# Editing a nanobody against NrdH-redoxin

The target was NrdH-redoxin from the Parcubacteria group.

Target sequence: MEQNKIEQKHKVIVYTTPTCPYCVTLKAFLDEHQIPYEHKDASDPQVQQEMFVKCQCFSVPVIDIDGKIIVGFNRQEICTALDIKE

Starting nanobody, numbered sequentially along the chain: QVQLVESGGGLVQPGGSLRLSCAASGFTFSSTFMSWVRQAPGEGFEWVSSISTDGRTADGDSAKGRFTTSRDDAKNTLYLQMSNLQPEDTGVYYCATMRFGAHGPEFDSWGQGTQVTVSS

Predicted complex (target, then binder):
Amino acid sequence: MEQNKIEQKHKVIVYTTPTCPYCVTLKAFLDEHQIPYEHKDASDPQVQQEMFVKCQCFSVPVIDIDGKIIVGFNRQEICTALDIKE
Amino acid sequence: QVQLVESGGGLVQPGGSLRLSCAASGFTFSSTFMSWVRQAPGEGFEWVSSISTDGRTADGDSAKGRFTTSRDDAKNTLYLQMSNLQPEDTGVYYCATMRFGAHGPEFDSWGQGTQVTVSS
């Protein structure tokens, strides 16, 4: 019950499209490390507007970790933001 | 059917100004991110600028400080105001719909372009 909430350390949002290879890699990385995340589809105009406000970019994937915006699959920055040691 | 028609190109002297228009139809313009892209003779395409649905812009290096992108959703029209034009700005200018891509913007539908020539 309440203990299940304690195990979630980060608020993670990922922005992807179906045709983006690095988006598949990002999701696989997060799944491998058992990081829960919310997925948003960057082909949706409202999601595009949200992404542009957050990153001033037109790229996928984008990952938002506790408000920190990382553009692309930058493994080192993502690991740092998620407290993952490799 | 998506249609994009650019106009307003022409011959201008260095240092001059020009305003391009793009008339859009066949899609919901107000819900679509739009871009200007250009191609110099014998060159590849260069992203000039993009504009979001609420009018915020992002500019390529060549456009910063000189070009202003705007949109009028009531008229389904995209604009590019160009100032201090130089010979390097010569090319065909295209209006395009865009989507987010792995390496930045990707352009789905294009107009036929309007020629801008900057020459003394």

All structures and effects on binding were predicted by computer, and none was measured.

## Round 1

The edit P to A at position 105, in CDR3, was predicted to impair binding severely. In the starting design, P105 had rested against target F58; the variant could not be placed on the target with confidence. Proline may have supplied both a nonpolar surface and a restraint on the loop's shape. The starting design remained the running best.

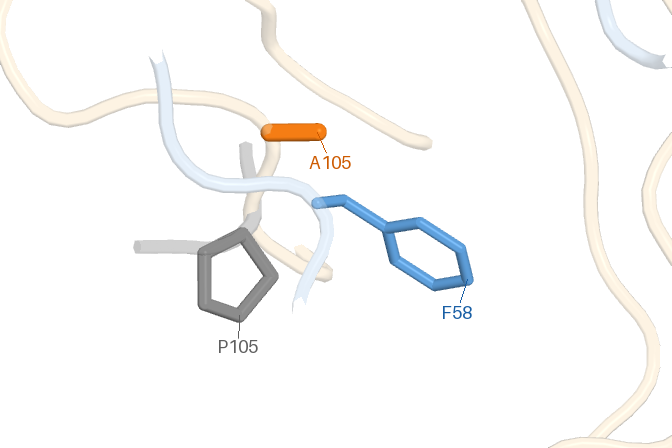
P to A at position 105 beside target F58, with the old side chain gray, the new one orange and the target blue. Throughout, dashed lines are the polar contacts of just the one model drawn; the text follows the consensus of the predictions, so the two can differ.

## Round 2

Changing F to L at position 33, in CDR1, greatly impaired predicted binding, and the edit was dropped. F33 had lain against Q48, Q49 and F52 in a target helix and F58 in the following loop. Leucine gave no reliable binding arrangement, suggesting that hydrophobicity alone could not replace the broad, flat ring.

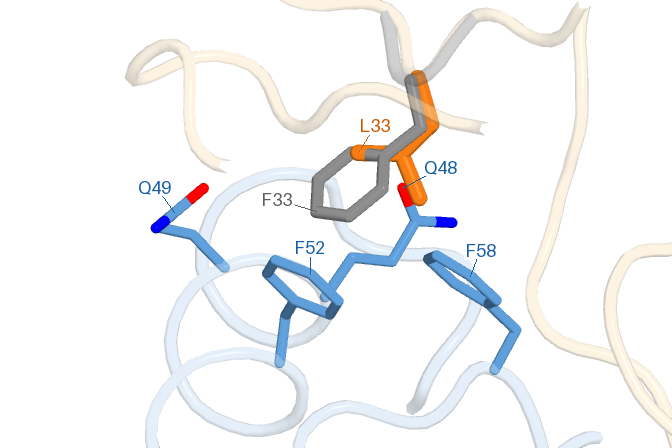
F to L at position 33, overlaid on the earlier pose, with target Q48, Q49, F52 and F58.

## Round 3

Two edits, F to T at position 33 and G to S at position 101 in CDR3, were together predicted to impair binding sharply. Threonine removed the ring that had bridged the target's helix and loop, while serine added a side chain where G101 had made backbone-to-backbone hydrogen bonds with target F58 and V60. The modelled complex was uncertain, the effects could not be separated, and neither edit was kept.

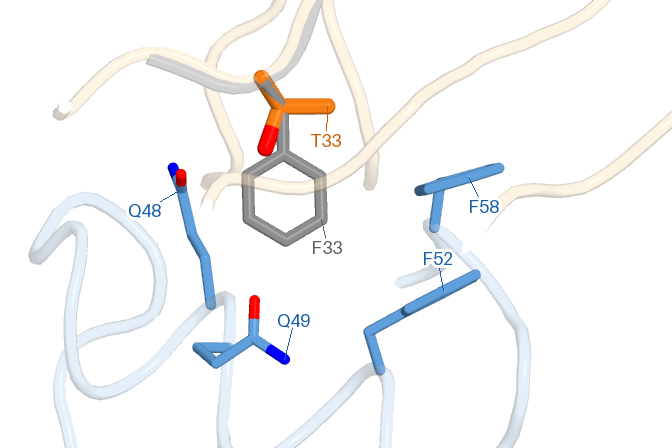
F to T at position 33, superimposed on the earlier pose, near target Q48, Q49, F52 and F58.

## Round 4

Pairing F to W at position 33 with S to Y at position 52, in CDR2, was predicted to impair binding greatly. Binder S52 had hydrogen-bonded to target Q49 and, like F33, touched target F52. The larger side chains may have crowded this shared patch, although no trustworthy structure emerged to show it. Both edits were discarded.

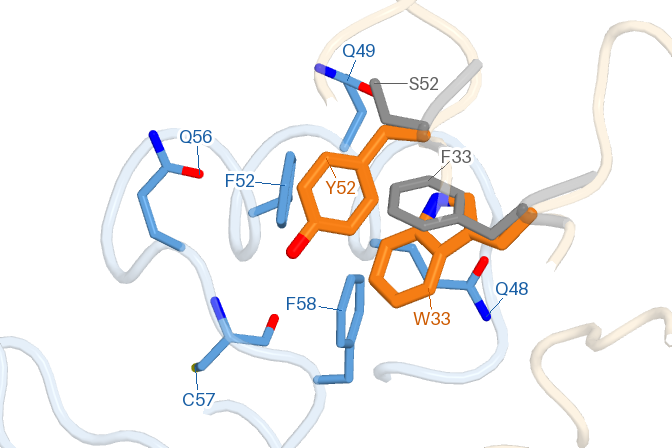
F to W at position 33 and S to Y at position 52, overlaid on the earlier pose, with target residues including Q49, F52 and F58.

## Round 5

The edit R to L at position 56, in CDR2, was predicted to improve binding and gave a new running best. Leucine lay against target F52 as arginine had, while binder D54 lost a hydrogen bond to target Q49. No new contact explained the gain, but a compact nonpolar side chain may have suited the aromatic ring better than a flexible, charged one.

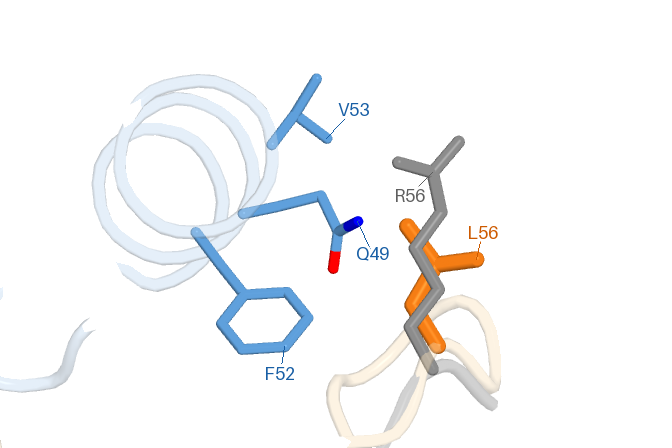
R to L at position 56, with target Q49, F52 and V53.

## Round 6

Repeated on the running best that now carried L56, F to L at position 33 again impaired predicted binding heavily and was not kept. Leucine still reached target Q48 but lost the ring's contacts with Q49, F52 and F58. Binder S31 also came away from target P45. The smaller side chain apparently could not span the helix and loop.

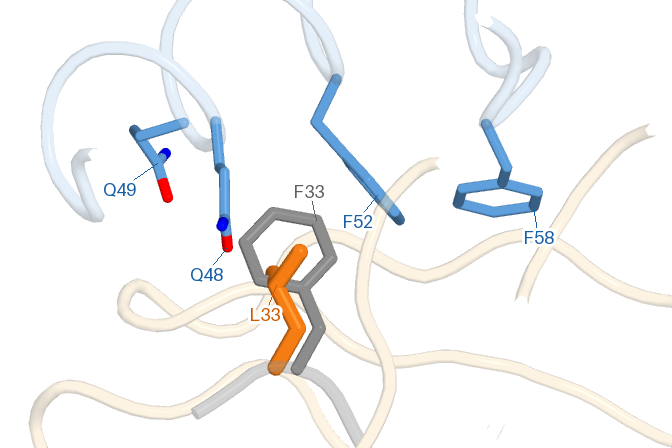
F to L at position 33 among target Q48, Q49, F52 and F58.

## Round 7

In CDR2, D to W at position 54 was predicted to impair binding severely, leaving the running best unchanged. D54 had leaned on target Q49 and hydrogen-bonded to it through the binder's backbone. The variant found no dependable placement, perhaps because a bulky indole fitted poorly beside that glutamine or disturbed the CDR2 turn.

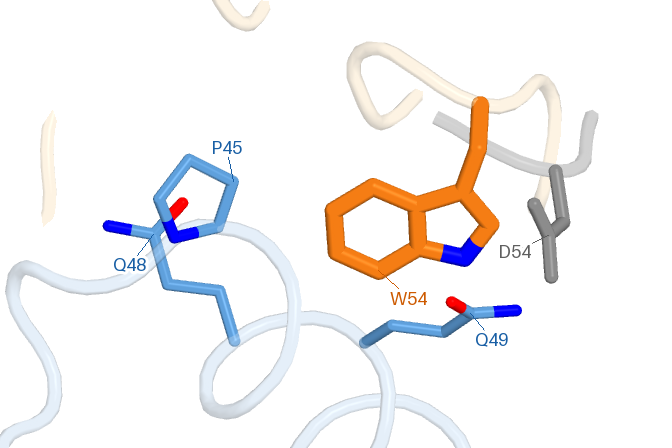
D to W at position 54, with target P45, Q48 and Q49.

## Round 8

The combination of F to L at position 33 and F to I at position 100, in CDR3, greatly impaired computed binding and was dropped. F100 had contacted target Q48, M51, F58 and S59, sharing Q48 and F58 with binder F33. Without these rings, the binder's position was uncertain. Since L33 had already been very damaging alone, the round said little about isoleucine.

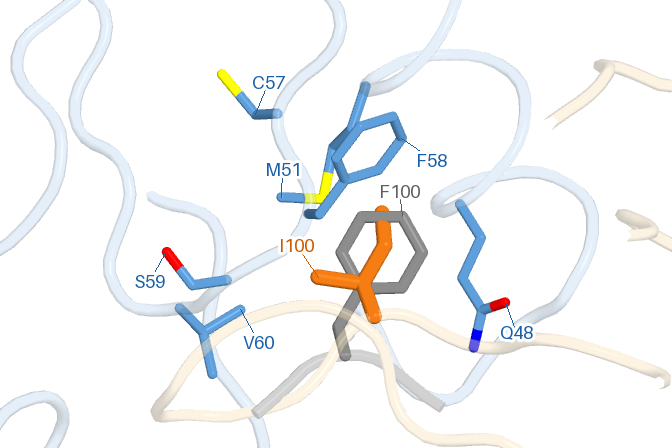
F to I at position 100, with target residues including Q48, M51, F58 and S59.

## Round 9

Predicted binding was essentially unchanged by F to W at position 100. Tryptophan kept the contacts with target Q48, M51, F58 and S59 and extended to V60. Elsewhere, a hydrogen bond to target Q49 passed from binder S52 to D54. The site seemed to accept a larger aromatic ring without rewarding it, and the running best retained F100.

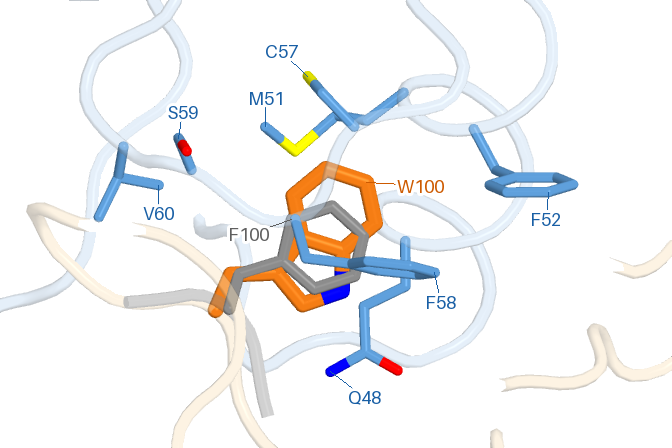
F to W at position 100, with target residues including Q48, M51, F58 and V60.

## Round 10

Changing A to K at position 58, in CDR2, was predicted to improve binding. Lysine preserved alanine's contacts with target F52 and F58 and added a hydrogen bond to the backbone of target Q56. Its hydrocarbon stem could plausibly lie along the rings while its amino group reached a carbonyl. K58 joined L56 in the running best.

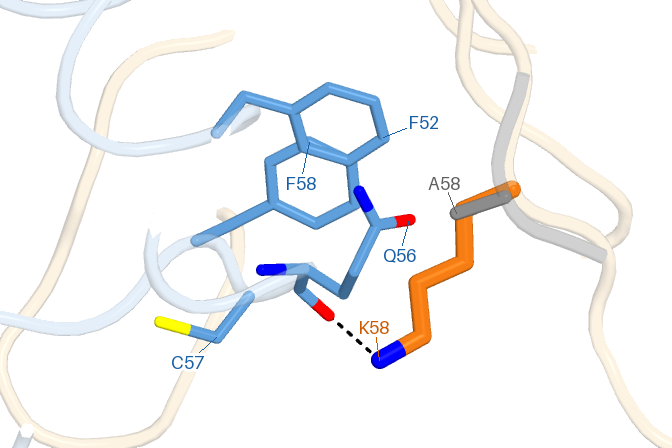
A to K at binder position 58, with target F52, Q56, C57 and F58.

## Round 11

The edit F to T at position 100 was predicted to impair binding sharply and was discarded. F100 had been seated against target Q48, M51 and F58, whereas the variant yielded no convincing complex. A short, polar side chain probably could not cover this largely nonpolar patch.

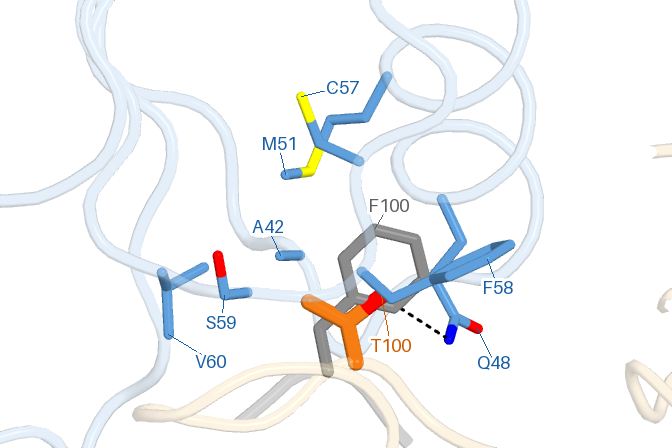
F to T at position 100, with target residues including Q48, M51 and F58.

## Round 12

Together, L to T at position 56 and G to M at position 101 impaired predicted binding by a wide margin. L56 had touched target F52, and G101 had paired with the backbone of target F58 and V60; afterwards the binder could not be positioned reliably. Less nonpolar surface at 56, more bulk at 101, or both could have been responsible. Neither edit was carried forward.

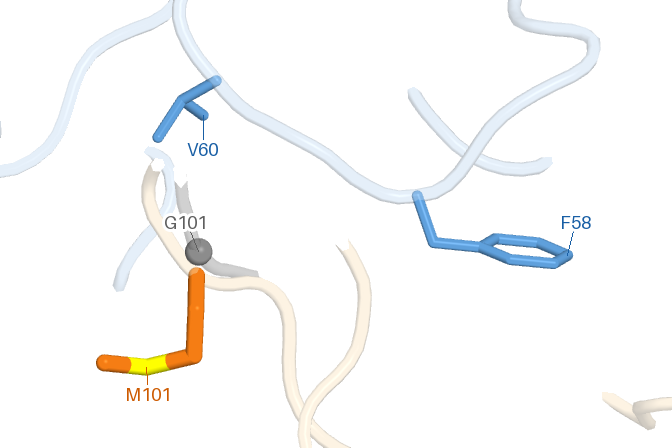
G to M at position 101 beside target F58 and V60.

## Round 13

The CDR2 edit T to S at position 57 made no appreciable difference to predicted binding. Both residues only grazed target F52, so threonine's methyl group seemed to matter little. Binder S52 gained a contact with target F52, without evident benefit. The running best kept T57.

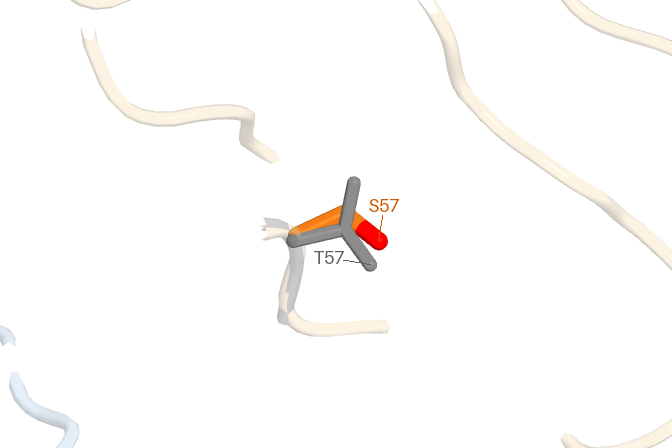
T to S at position 57, with no target residue near enough to be drawn.

## Round 14

With T to L at position 53, in CDR2, binding was predicted to improve. Threonine had hydrogen-bonded to target Q49; leucine bonded to it through the backbone and also settled against target P45 and Q49. Binder D54 took over a hydrogen bond to Q49 from S52, which gained contact with target F52. Covering more of the helix while keeping Q49 supplied with polar partners may explain the gain. L53 entered the running best.

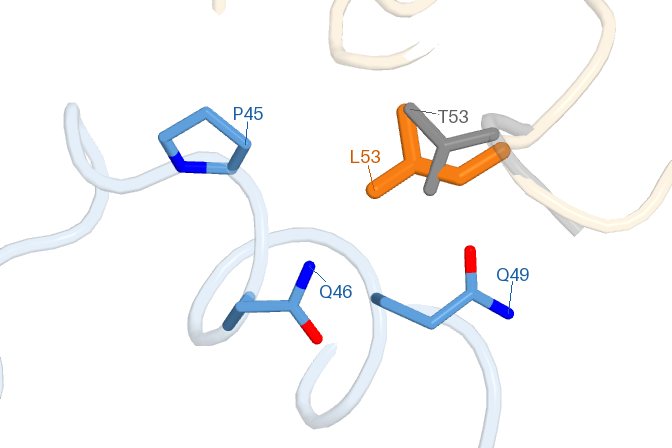
T to L at position 53, with target P45, Q46 and Q49.

## Round 15

Combining S to I at position 31, in CDR1, with G to H at position 101 was predicted to impair binding. I31 touched target P45 as serine had, and H101 retained the backbone hydrogen bonds to target F58 and V60. However, binder F100 lost contact with target S59. Histidine may have nudged its neighbour, but neither edit was tested alone, and both were dropped.

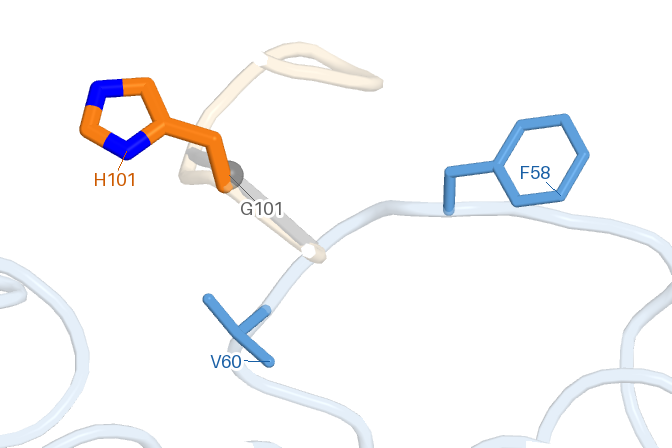
G to H at position 101, with target F58 and V60.

## Round 16

Two CDR3 edits, G to R at position 101 and G to N at position 104, were predicted to impair binding severely. R101 kept the backbone bond to target V60 but lost the one to F58. N104 merely brushed target S59, to which glycine's backbone had hydrogen-bonded. Binder W47 and F100 also parted from target F58 and S59, respectively, although binder K58 gained packing against target Q56. Added bulk probably disrupted the close fit between the loops, and the pair was not kept.

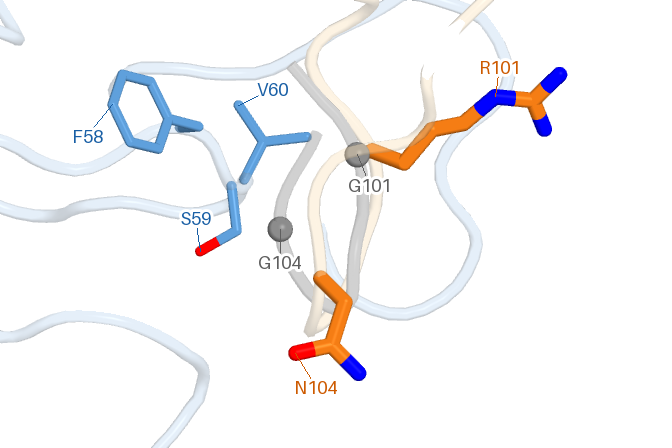
G to R at position 101 and G to N at position 104, along target F58, S59 and V60.

## Round 17

The edits T to A at position 57 and G to A at position 101 jointly improved predicted binding, and both entered the running best. A101 preserved the backbone bonds with target F58 and V60. A57 made no lasting contact where threonine had skimmed target F52, and binder L56 lost its contact with that ring. These changes did not explain the gain. Alanine might have steadied CDR3, but neither edit could be credited separately.

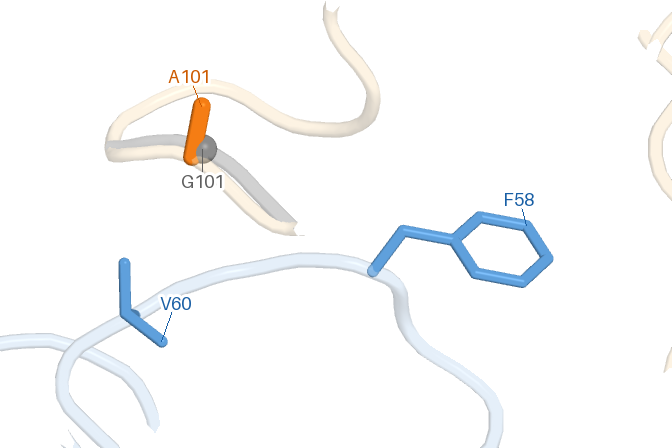
G to A at position 101 next to target F58 and V60.

## Round 18

Changing F to L at position 100 was predicted to impair binding greatly, so F100 stayed. Leucine retained the contacts with target Q48, M51 and F58 and even reached T17, A42 and V60, so the contacts alone did not account for the loss. Alongside the tolerance of tryptophan, the result suggested that a flat aromatic face mattered more than wider reach.

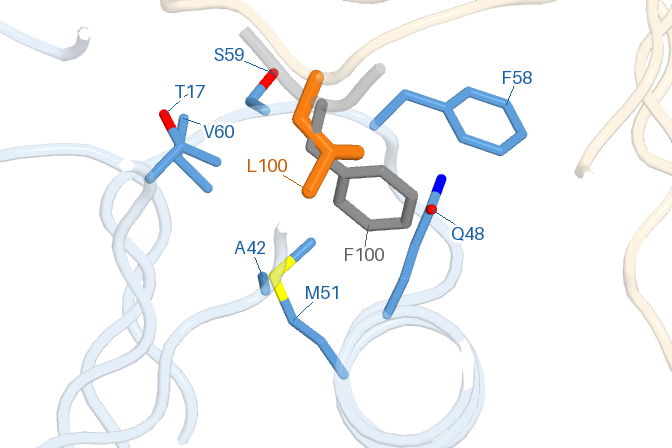
F to L at position 100, with target T17, A42, Q48, M51, F58, S59 and V60.

## The final design

The best design overall came from round 17 and carried L53, L56, A57, K58 and A101. Together these edits were predicted to improve binding greatly over the start, and the interface was modelled with confidence.

Final sequence: QVQLVESGGGLVQPGGSLRLSCAASGFTFSSTFMSWVRQAPGEGFEWVSSISLDGLAKDGDSAKGRFTTSRDDAKNTLYLQMSNLQPEDTGVYYCATMRFAAHGPEFDSWGQGTQVTVSS

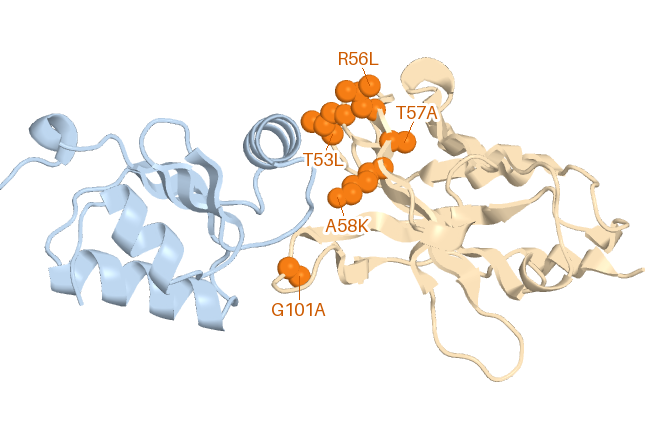
The whole final complex, with the target pale blue, the binder pale orange and side chains that differ from the start as orange spheres.

## What this target wants from a binder

The predictions favored an aromatic core, with binder F33 bridging the target's helix and F58, and binder F100 lying against target Q48, M51 and F58. Only phenylalanine fared well at 33, though tryptophan and threonine were tried there only alongside other edits. Position 100 accepted phenylalanine or tryptophan. Binder W47, S50, M98 and P105 completed the packing around target F58; of these, only P105 was edited, and proline was strongly preferred to alanine.

In CDR2, the predictions favored leucine at 53 against target P45 and Q49, with hydrogen-bond partners for Q49 nearby, and lysine at 58 to touch the target's rings while reaching the Q56 backbone. Leucine was preferred to arginine at 56, although its contact with target F52 did not persist.

In CDR3, the favored designs kept backbone hydrogen bonds from position 101 to target F58 and V60, and from G104 to target S59. They had glycine or alanine at 101, the latter arriving with A57. Every variant with a larger residue there fared worse, but each carried a second edit, so a size limit remained an inference.

The clearest things to avoid, according to the predictions, were losing the ring at 33 or 100, even to hydrophobic leucine, placing tryptophan at 54, and replacing P105 with alanine.